# Reshaping a minibinder's interface with a DUF4843 protein

A valine on one helix of the target, a DUF4843 domain-containing protein from Sphingobacteriaceae, lay beneath a leucine and a phenylalanine of a 67-residue minibinder.

Target sequence: MKKRTIYGLLALLLILGCKEDERLMFEDEASVYFGAQLNNGGFYSLDSLNYSFAFEPEEVEQDTFYVYCRITGLAADHDRRINFVADEGNDAKSGYHYEILNPLIPAGQYGNDIAIVLYRQPGLRDSLVTALLRIKDSEDLRAGYNDTGAQPVGRSEYTRREFKFTITDQLLKPTNWDSSWLSSFGEYSEVKIRFISSVTGYTSWGSNPLPQDRNFIVQTAYQALYNYEQENGDLIDENGNPVKFY

Starting binder: MKKEFTFMEALARNREIFRAFRHGRFAEGERLMQELFDEADDPDSPLMQHFRNVLEYAREHNRRLHR

Modelled complex:
């Protein structure tokens, strides 16, 4: 038997063996979880996002944000579905307030940016709705590791299986304004928060950013207000007062 | 021709670029950013440097969110 024939037969056996092993491994070990989009370097919290359409022009009727999911184990040769389950207590409704577009890990990939479309429903002018999404087992992927049980308390207060988001069209005073922003920006006003958001891109009010992100937001807003005032005079808030930071 | 941007004109362009980065359209955001600074009569002015710093920060921040 020639060496080429032996290698051909061996390659066939390896293919068959790999197929069997891959099936057993993926059925038992592959899992999916929310990934590094919640990294310590971002504006978002590790496990949540607060969204307001009030920072967008009136003609904007929808917006999309992305939540990264990733797997443990090997990439597959086919798409694998992620089972997102909305908590029954959610007042945000799938198909009405939001839609999850691509709840899968594509063939050959170790992760995916999951697109969540948000809809500017009229009721959001008077309300804020909340969705808590949980990853559950699917036919293709197990729900992944939860850091809360395995990590030191100070680092592991988030879960990799849950993601919470809020949707509103209100410009509400953030619950953390007085505790977190008053010393840098002074008293809350709607014009003030819109200005800061417009010039920094920061819109995740209510969550505390990392210290370096906070420093960026403050320094950027101060410089931007100065630059605005050089061309336009005082920025005037909804109460007729000049916007001042202190 | 080159343009002297007002604060509000440059801010409007920045907001368009912010939206591109937020949606993970980094190539589009980079192109829009290049166009903005190519149109400026003084891309190194204090105003334009302020917007450059903000846009660079926003790009890096959103790349982390889309990883």
């Amino acid at each position: 038997m020639k060496k080429r024939t032996i290698y051909g037969l061996l390659a066939l056996l390896l293919i068959l063996g790999c197929k069997e092993d891959e099936r057993l491994m993926f059925e038992d070990e592959a899992s999916v979880y929310f990934g590094a989009q919640l990294n310590n370097g971002g504006f978002y919290s590790l496990d949540s996002l607060n969204y307001s359409f009030a920072f967008e022009p009136e003609e904007v009727e929808q917006d999309t944000f992305y939540v990264y999911c990733r797997i443990t184990g090997l990439a597959a040769d086919h798409d694998r579905r992620i089972n997102f389950v909305a908590d029954e207590g959610n007042d945000a409704k799938s198909g009405y307030h939001y839609e999850i577009l691509n709840p899968l890990i594509p063939a050959g990939q170790y992760g995916n940016d999951i697109a969540i479309v948000l809809y500017r429903q009229p009721g959001l002018r008077d309300s804020l709705v909340t969705a808590l999404l949980r990853i559950k087992d699917s036919e293709d992927l197990r729900a992944g590791y939860n850091d809360t049980g395995a990590q030191p308390v100070g680092r592991s207060e988030y879960t990799r299986r849950e993601f919470k988001f809020t949707i509103t069209d209100q410009l509400l005073k953030p619950t953390n304004w007085d505790s977190s922003w008053l010393s840098s920006f002074g008293e809350y006003s709607e014009v003030k928060i819109r200005f800061i958001s417009s010039v920094t891109g920061y819109t995740s009010w209510g969550s505390n950013p990392l210290p370096q992100d906070r420093n960026f937001i403050v320094q950027t807003a101060y410089q931007a207000l100065y630059n605005y005032e050089q061309e336009n005079g005082d920025l005037i808030d909804e109460n007729g007062n000049p916007v001042k930071f202190y | 021709m080159k343009k002297e941007f007002t604060f509000m004109e440059a801010l409007a362009r920045n907001r368009e670029i912010f939206r591109a980065f937020r949606h993970g359209r980094f190539a589009e955001g980079e192109r829009l950013m290049q166009e903005l600074f190519d149109e400026a009569d003084d891309p190194d002015s204090p105003l334009m440097q302020h917007f450059r710093n903000v846009l660079e920060y926003a790009r890096e921040h959103n790349r982390r969110l889309h990883r």

That valine was V199. The binder's first helix crossed it and reached the target's acidic E56 and D63, while its third helix ran along target residues D213 to N227. All structures and effects here were computed, not measured, with each outcome resting on a model's rating of the predicted interface.

## The third helix and the acidic patch

Trial 1 changed H to F at position 50, V to N at position 54 and L to F at position 65. The histidine had rested on the target's T220, Q223 and A224, the valine had touched F216, and the leucine had grazed Y66. With these changes in place, predicted binding rose, and all three were carried forward.

The binder's F50 covered the same patch with a less polar ring, N54 hydrogen-bonded to the backbone of target V199, and F65 found no lasting partner. The ring or the hydrogen bond may have helped, but the trial did not separate them.

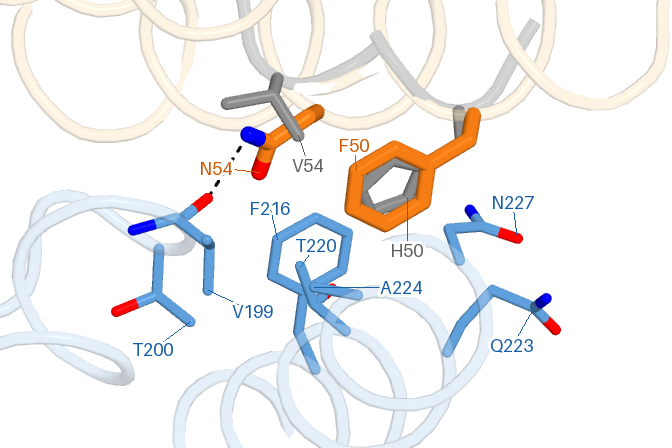
H to F at position 50 and V to N at position 54, with old side chains gray, new ones orange, and target residues including V199, F216 and Q223 blue. Dashes in these pictures mark polar contacts in a single prediction; some don't hold up in repeat predictions, and the text doesn't count them.

Trial 2 changed L to H at position 47, Y to R at position 57 and H to Q at position 66. The leucine had touched the target's N227, the tyrosine had lain against F216 and hydrogen-bonded to D213, and the histidine had lacked a steady partner. The predicted affinity trailed far behind that of the best design so far. The model could not place this binder reliably, so losing the tyrosine's contacts was only a possible cause.

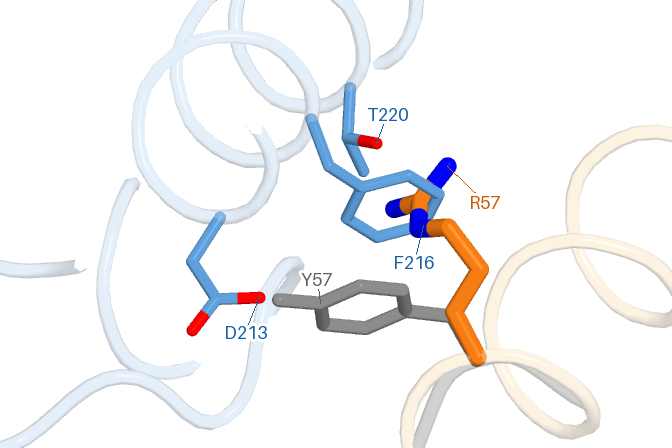
Y to R at position 57, overlaid on the earlier pose beside target D213, F216 and T220.

Trial 3 changed R to H at position 22, where arginine had formed a salt bridge with the target's E56. The model said this greatly weakened the interface. No dependable arrangement emerged, plausibly because histidine, shorter and mostly uncharged, could not replace the bridge.

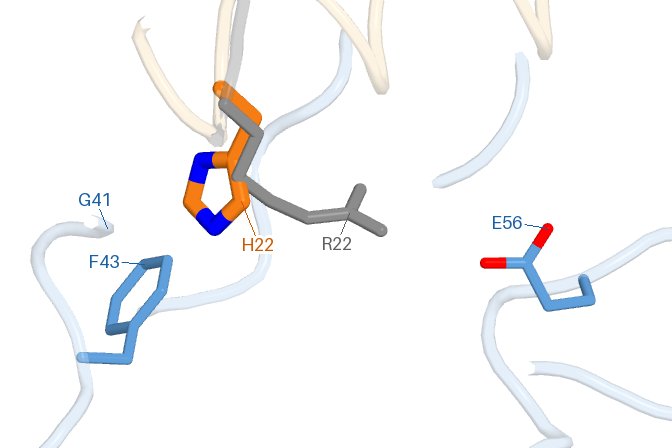
R to H at position 22, overlaid on the earlier pose beside target G41, F43 and E56.

Trial 4 replaced the same bridging residue, changing R to I at position 22. When isoleucine was introduced, the prediction showed much looser binding. The binder's placement was again uncertain. Together, the two replacements suggested a need for a long, positive side chain near the target's E56.

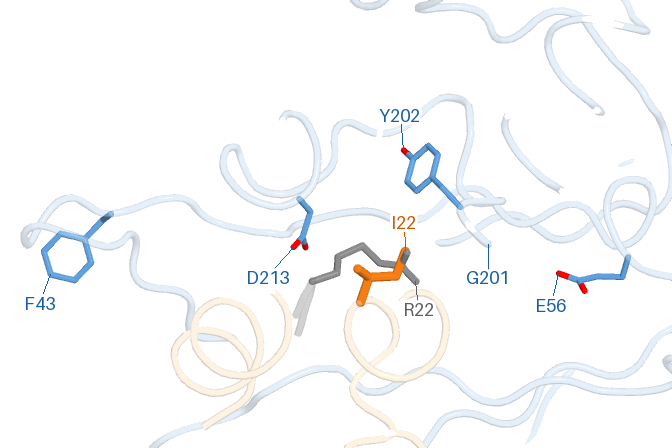
R to I at position 22, with target residues including F43, E56 and G201.

Trial 5 changed R to I at position 15, Y to N at position 57 and R to Y at position 64. The first arginine had touched the target's P57 and S198 and hydrogen-bonded to its F55 backbone. The tyrosine had contacted target D213 and F216, and the second arginine had made a salt bridge with D213.

In the model, this combination likely disfavored complex formation, and by a wide margin. It gave no trustworthy structure, though removing several polar links and two positive charges at once may have been the cause.

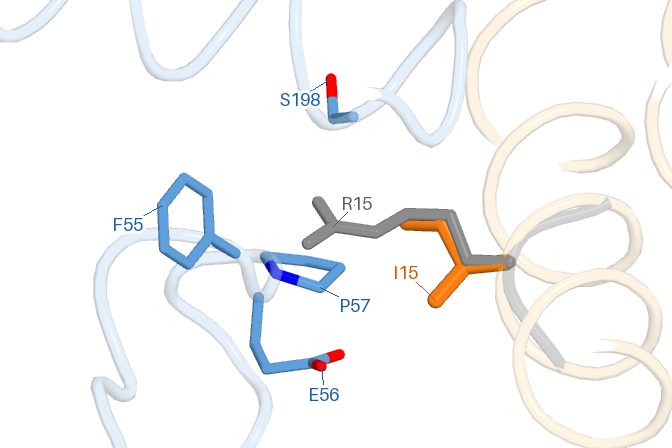
R to I at position 15, overlaid on the earlier pose beside target F55, E56, P57 and S198.

## Around the target's A224 and V199

Trial 6 changed F to R at position 50, whose ring had covered the target's T220, Q223 and A224. With arginine in place, predicted binding fell sharply. The model settled on no clear complex. A flexible, charged side chain probably suited this uncharged patch poorly.

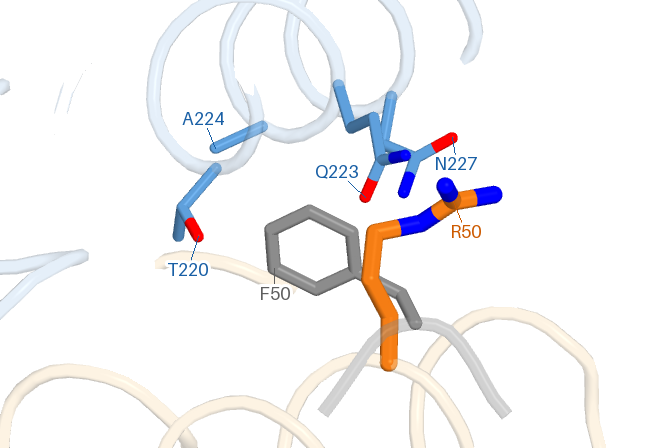
F to R at position 50, with target T220, Q223, A224 and N227.

Trial 7 changed L to T at position 11, where leucine had pressed against the target's V199. The computed affinity trailed that of the best design so far. Threonine touched target S198 instead, and the binder's F7 picked up contact with the valine. The smaller, more polar residue presumably covered that hydrophobic spot less well.

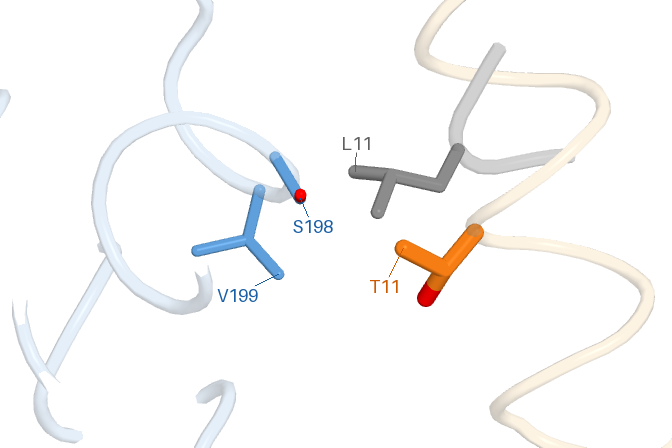
L to T at position 11, with target S198 and V199.

Trial 8 changed N to Q at position 14, where asparagine had only brushed the target's S198 and V199. According to the model, this strengthened the interface, and the variant became the best design so far.

Glutamine hydrogen-bonded to the backbone of both residues, its extra methylene apparently bringing the same amide within reach. The gain came even though the binder's F18 and N54 both lost their contacts with target V199.

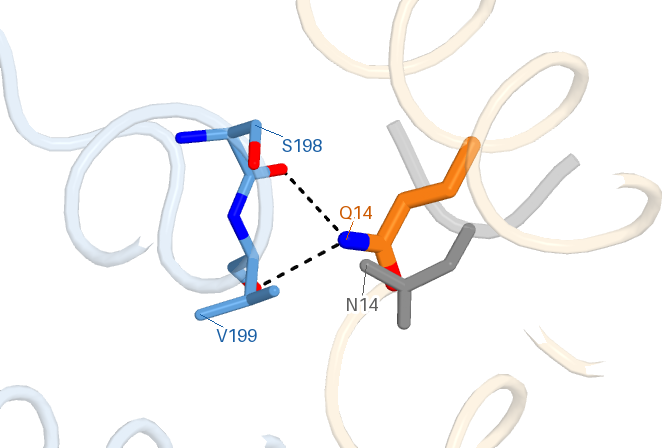
N to Q at position 14, with target S198 and V199.

## Along the third helix to the tail

Trial 9 changed R to Y at position 25, F to N at position 50 and F to T at position 65. The arginine had made no stable contact. The binder's F50 had covered target T220, Q223 and A224, and its F65 by now lay against target Q37, G41 and G42. Introducing the three gave much looser predicted binding.

The new tyrosine found no partner, the asparagine only skimmed target Q223 and N227, and the threonine met N39 and N40. Lost packing at position 50 was a reasonable suspect, though this trial could not assign blame.

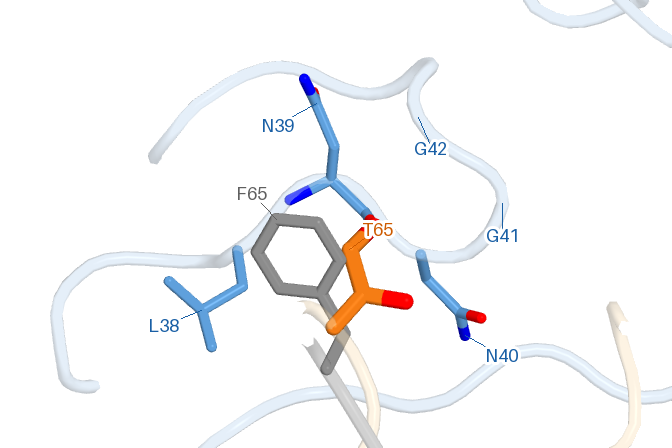
F to T at position 65, with the old binder overlaid on the new pose near target L38 to G42.

Trial 10 changed L to H at position 47 alone, where leucine lightly touched the target's N227 and E231. The prediction was that this likely left complex formation unaffected, and leucine stayed. Histidine just grazed target E231, as might be expected at a tolerant edge. This pointed toward the other changes as the source of the loss in trial 2.

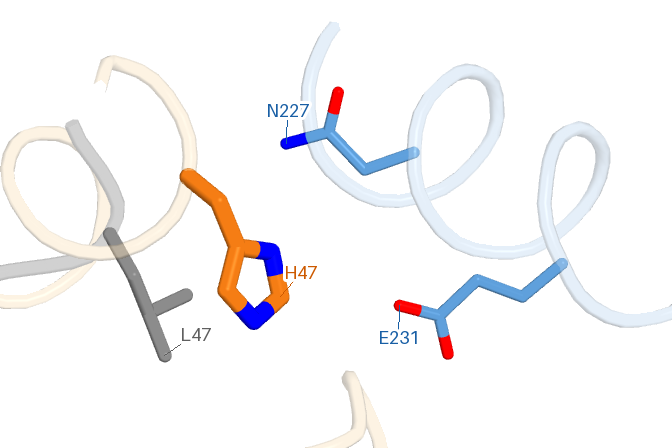
L to H at position 47, with target N227 and E231.

Trial 11 changed Y to L at position 57, where tyrosine had hydrogen-bonded to the target's D213 and leaned on F216. With leucine in place, modelled binding fell. Leucine still met target F216 but had no hydroxyl for D213, and the binder's H61 lost its packing against target G42 and F43. Hydrophobic contact alone seemed insufficient here.

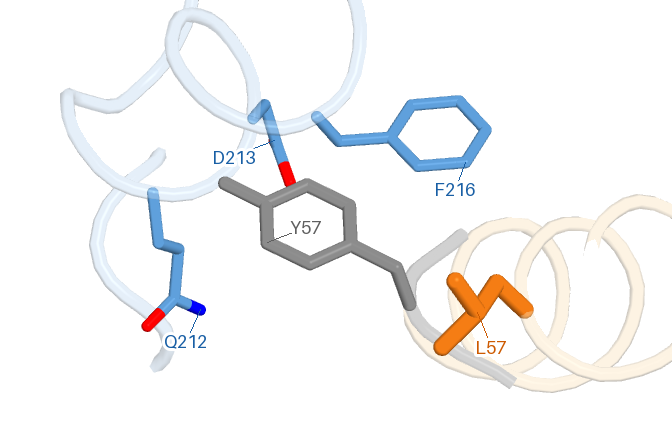
Y to L at position 57, with target Q212, D213 and F216.

Trial 12 changed F to N at position 65, removing a ring from the target's Q37, G41 and G42. The predicted affinity roughly equalled that of the best design so far, and the change was not kept. Asparagine settled against target L38, suggesting that this position did not require an aromatic residue.

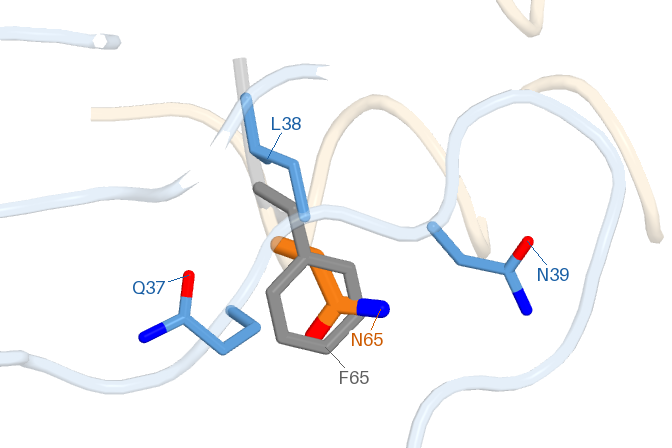
F to N at position 65, with the old binder overlaid on the new pose near target Q37, L38 and N39.

Trial 13 changed H to W at position 66, a tail residue without a consistent target contact. The model said this left the interface about as strong, so histidine remained.

Tryptophan found no partner either, but the binder shifted. Its R63 gained a salt bridge with target D113, while its H61 and F65 lost packing around target G42. These gains and losses may have cancelled out.

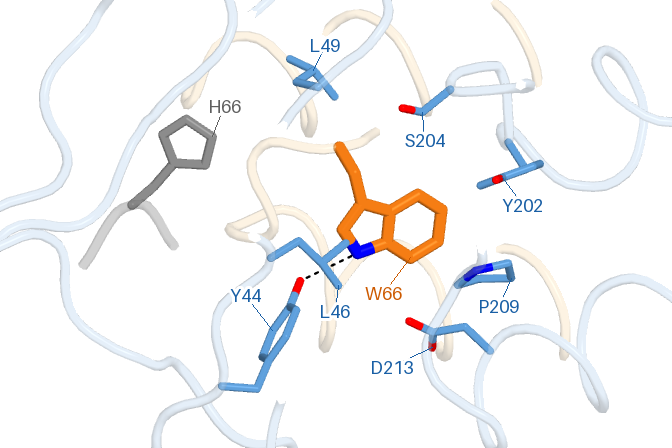
H to W at position 66, with the old binder overlaid on the new pose and target residues including Y44, Y202 and D213.

Trial 14 changed F to N at position 50 alone, taking the ring off the target's T220, Q223 and A224. Once asparagine was introduced, the model showed looser binding. Only the contact with Q223 survived, supporting the idea that this patch needed a broad side chain. The loss was smaller than in trial 9, so the accompanying changes had probably contributed there.

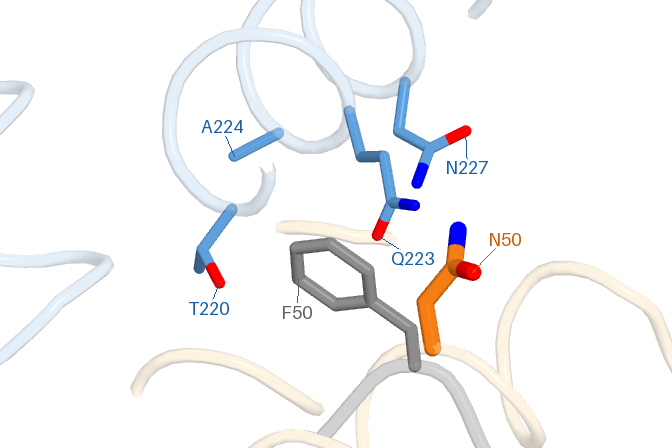
F to N at position 50, with target T220, Q223, A224 and N227.

## The first helix and the target's loops

Trial 15 changed L to I at position 11, where leucine lay on the target's S198 and V199. By the model's estimate, this likely disfavored complex formation. Isoleucine held on to V199 but lost S198, and a new hydrogen bond from the binder's R15 to the backbone of target F55 did not compensate. Isoleucine and threonine both branch close to the backbone, so leucine's shape seemed to matter beyond its hydrophobicity.

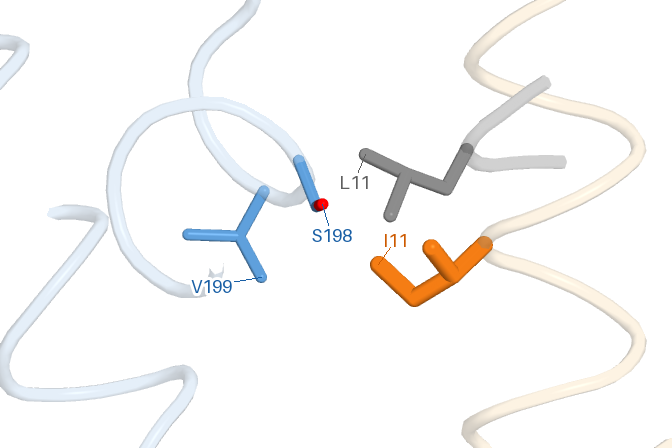
L to I at position 11, with target S198 and V199.

Trial 16 changed R to K at position 19, where arginine had formed salt bridges with the target's E56 and D63. With lysine in place, predicted binding stayed level, and arginine was retained. Lysine made no persistent contact, so the contacts did not explain the result. A salt bridge seen in a structure may contribute little.

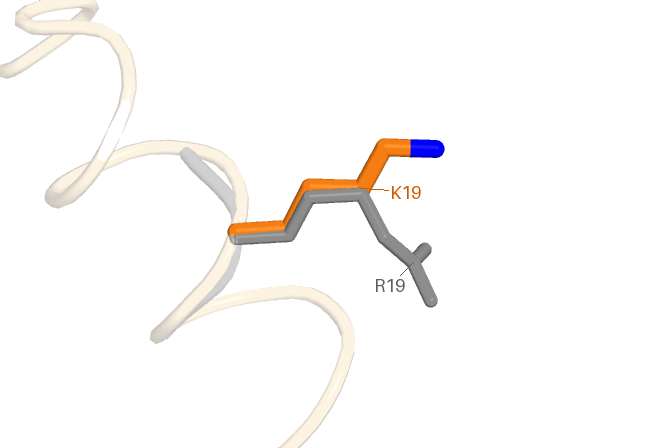
R to K at position 19, with the old binder overlaid on the new pose and no target residue near enough to draw.

Trial 17 changed H to R at position 61, where histidine had touched the target's G42 and F43 and hydrogen-bonded to the F43 backbone. The predicted affinity exceeded that of the best design so far, and the change was kept.

Arginine preserved the packing but bonded to the backbone of target T200. The binder's N54 regained its bond to the backbone of target V199, and its N62 gained one to that of target G42. The longer side chain may have steadied the helix by spanning two stretches of the target.

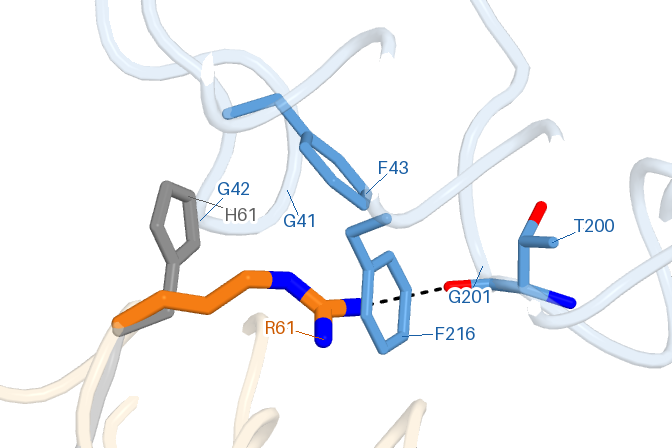
H to R at position 61, with the old binder overlaid on the new pose near target residues including G42, F43 and T200.

## The whole interface

The best design overall came from trial 17 and was predicted to bind far better than the start. Its new residues were Q14, F50, N54, R61 and F65.

Final binder: MKKEFTFMEALARQREIFRAFRHGRFAEGERLMQELFDEADDPDSPLMQFFRNNLEYARERNRRFHR

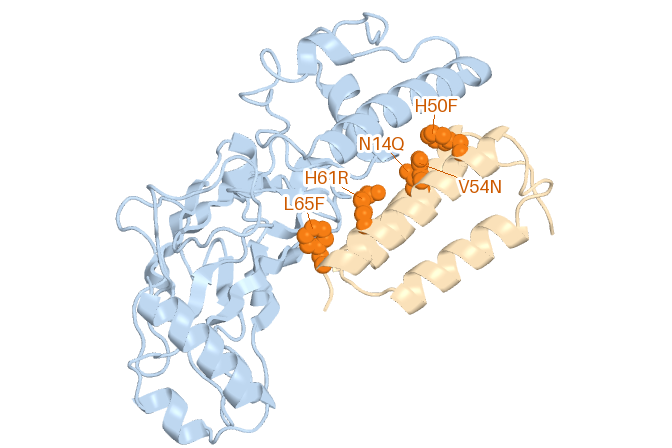
The final complex, with the target pale blue, the binder pale orange and the side chains that differ from the start as orange spheres.

The predictions favored a binder with leucine at position 11 over target V199, phenylalanine at 50 across target T220, Q223 and A224, and tyrosine at 57 serving both target D213 and F216. They also favored arginine at 22 facing the acidic patch, and polar side chains long enough to reach the target's backbone from S198 to T200: glutamine at 14 and arginine at 61. The binder's F7 and N54 made close contacts too, but neither was tested alone.

Positions 19, 47, 65 and 66 each tolerated the one replacement tried in isolation. What the predictions argued against was losing the arginine at 22, placing a small polar or long charged residue at 50, trading tyrosine for a plain aliphatic side chain at 57, and branching near the backbone at 11.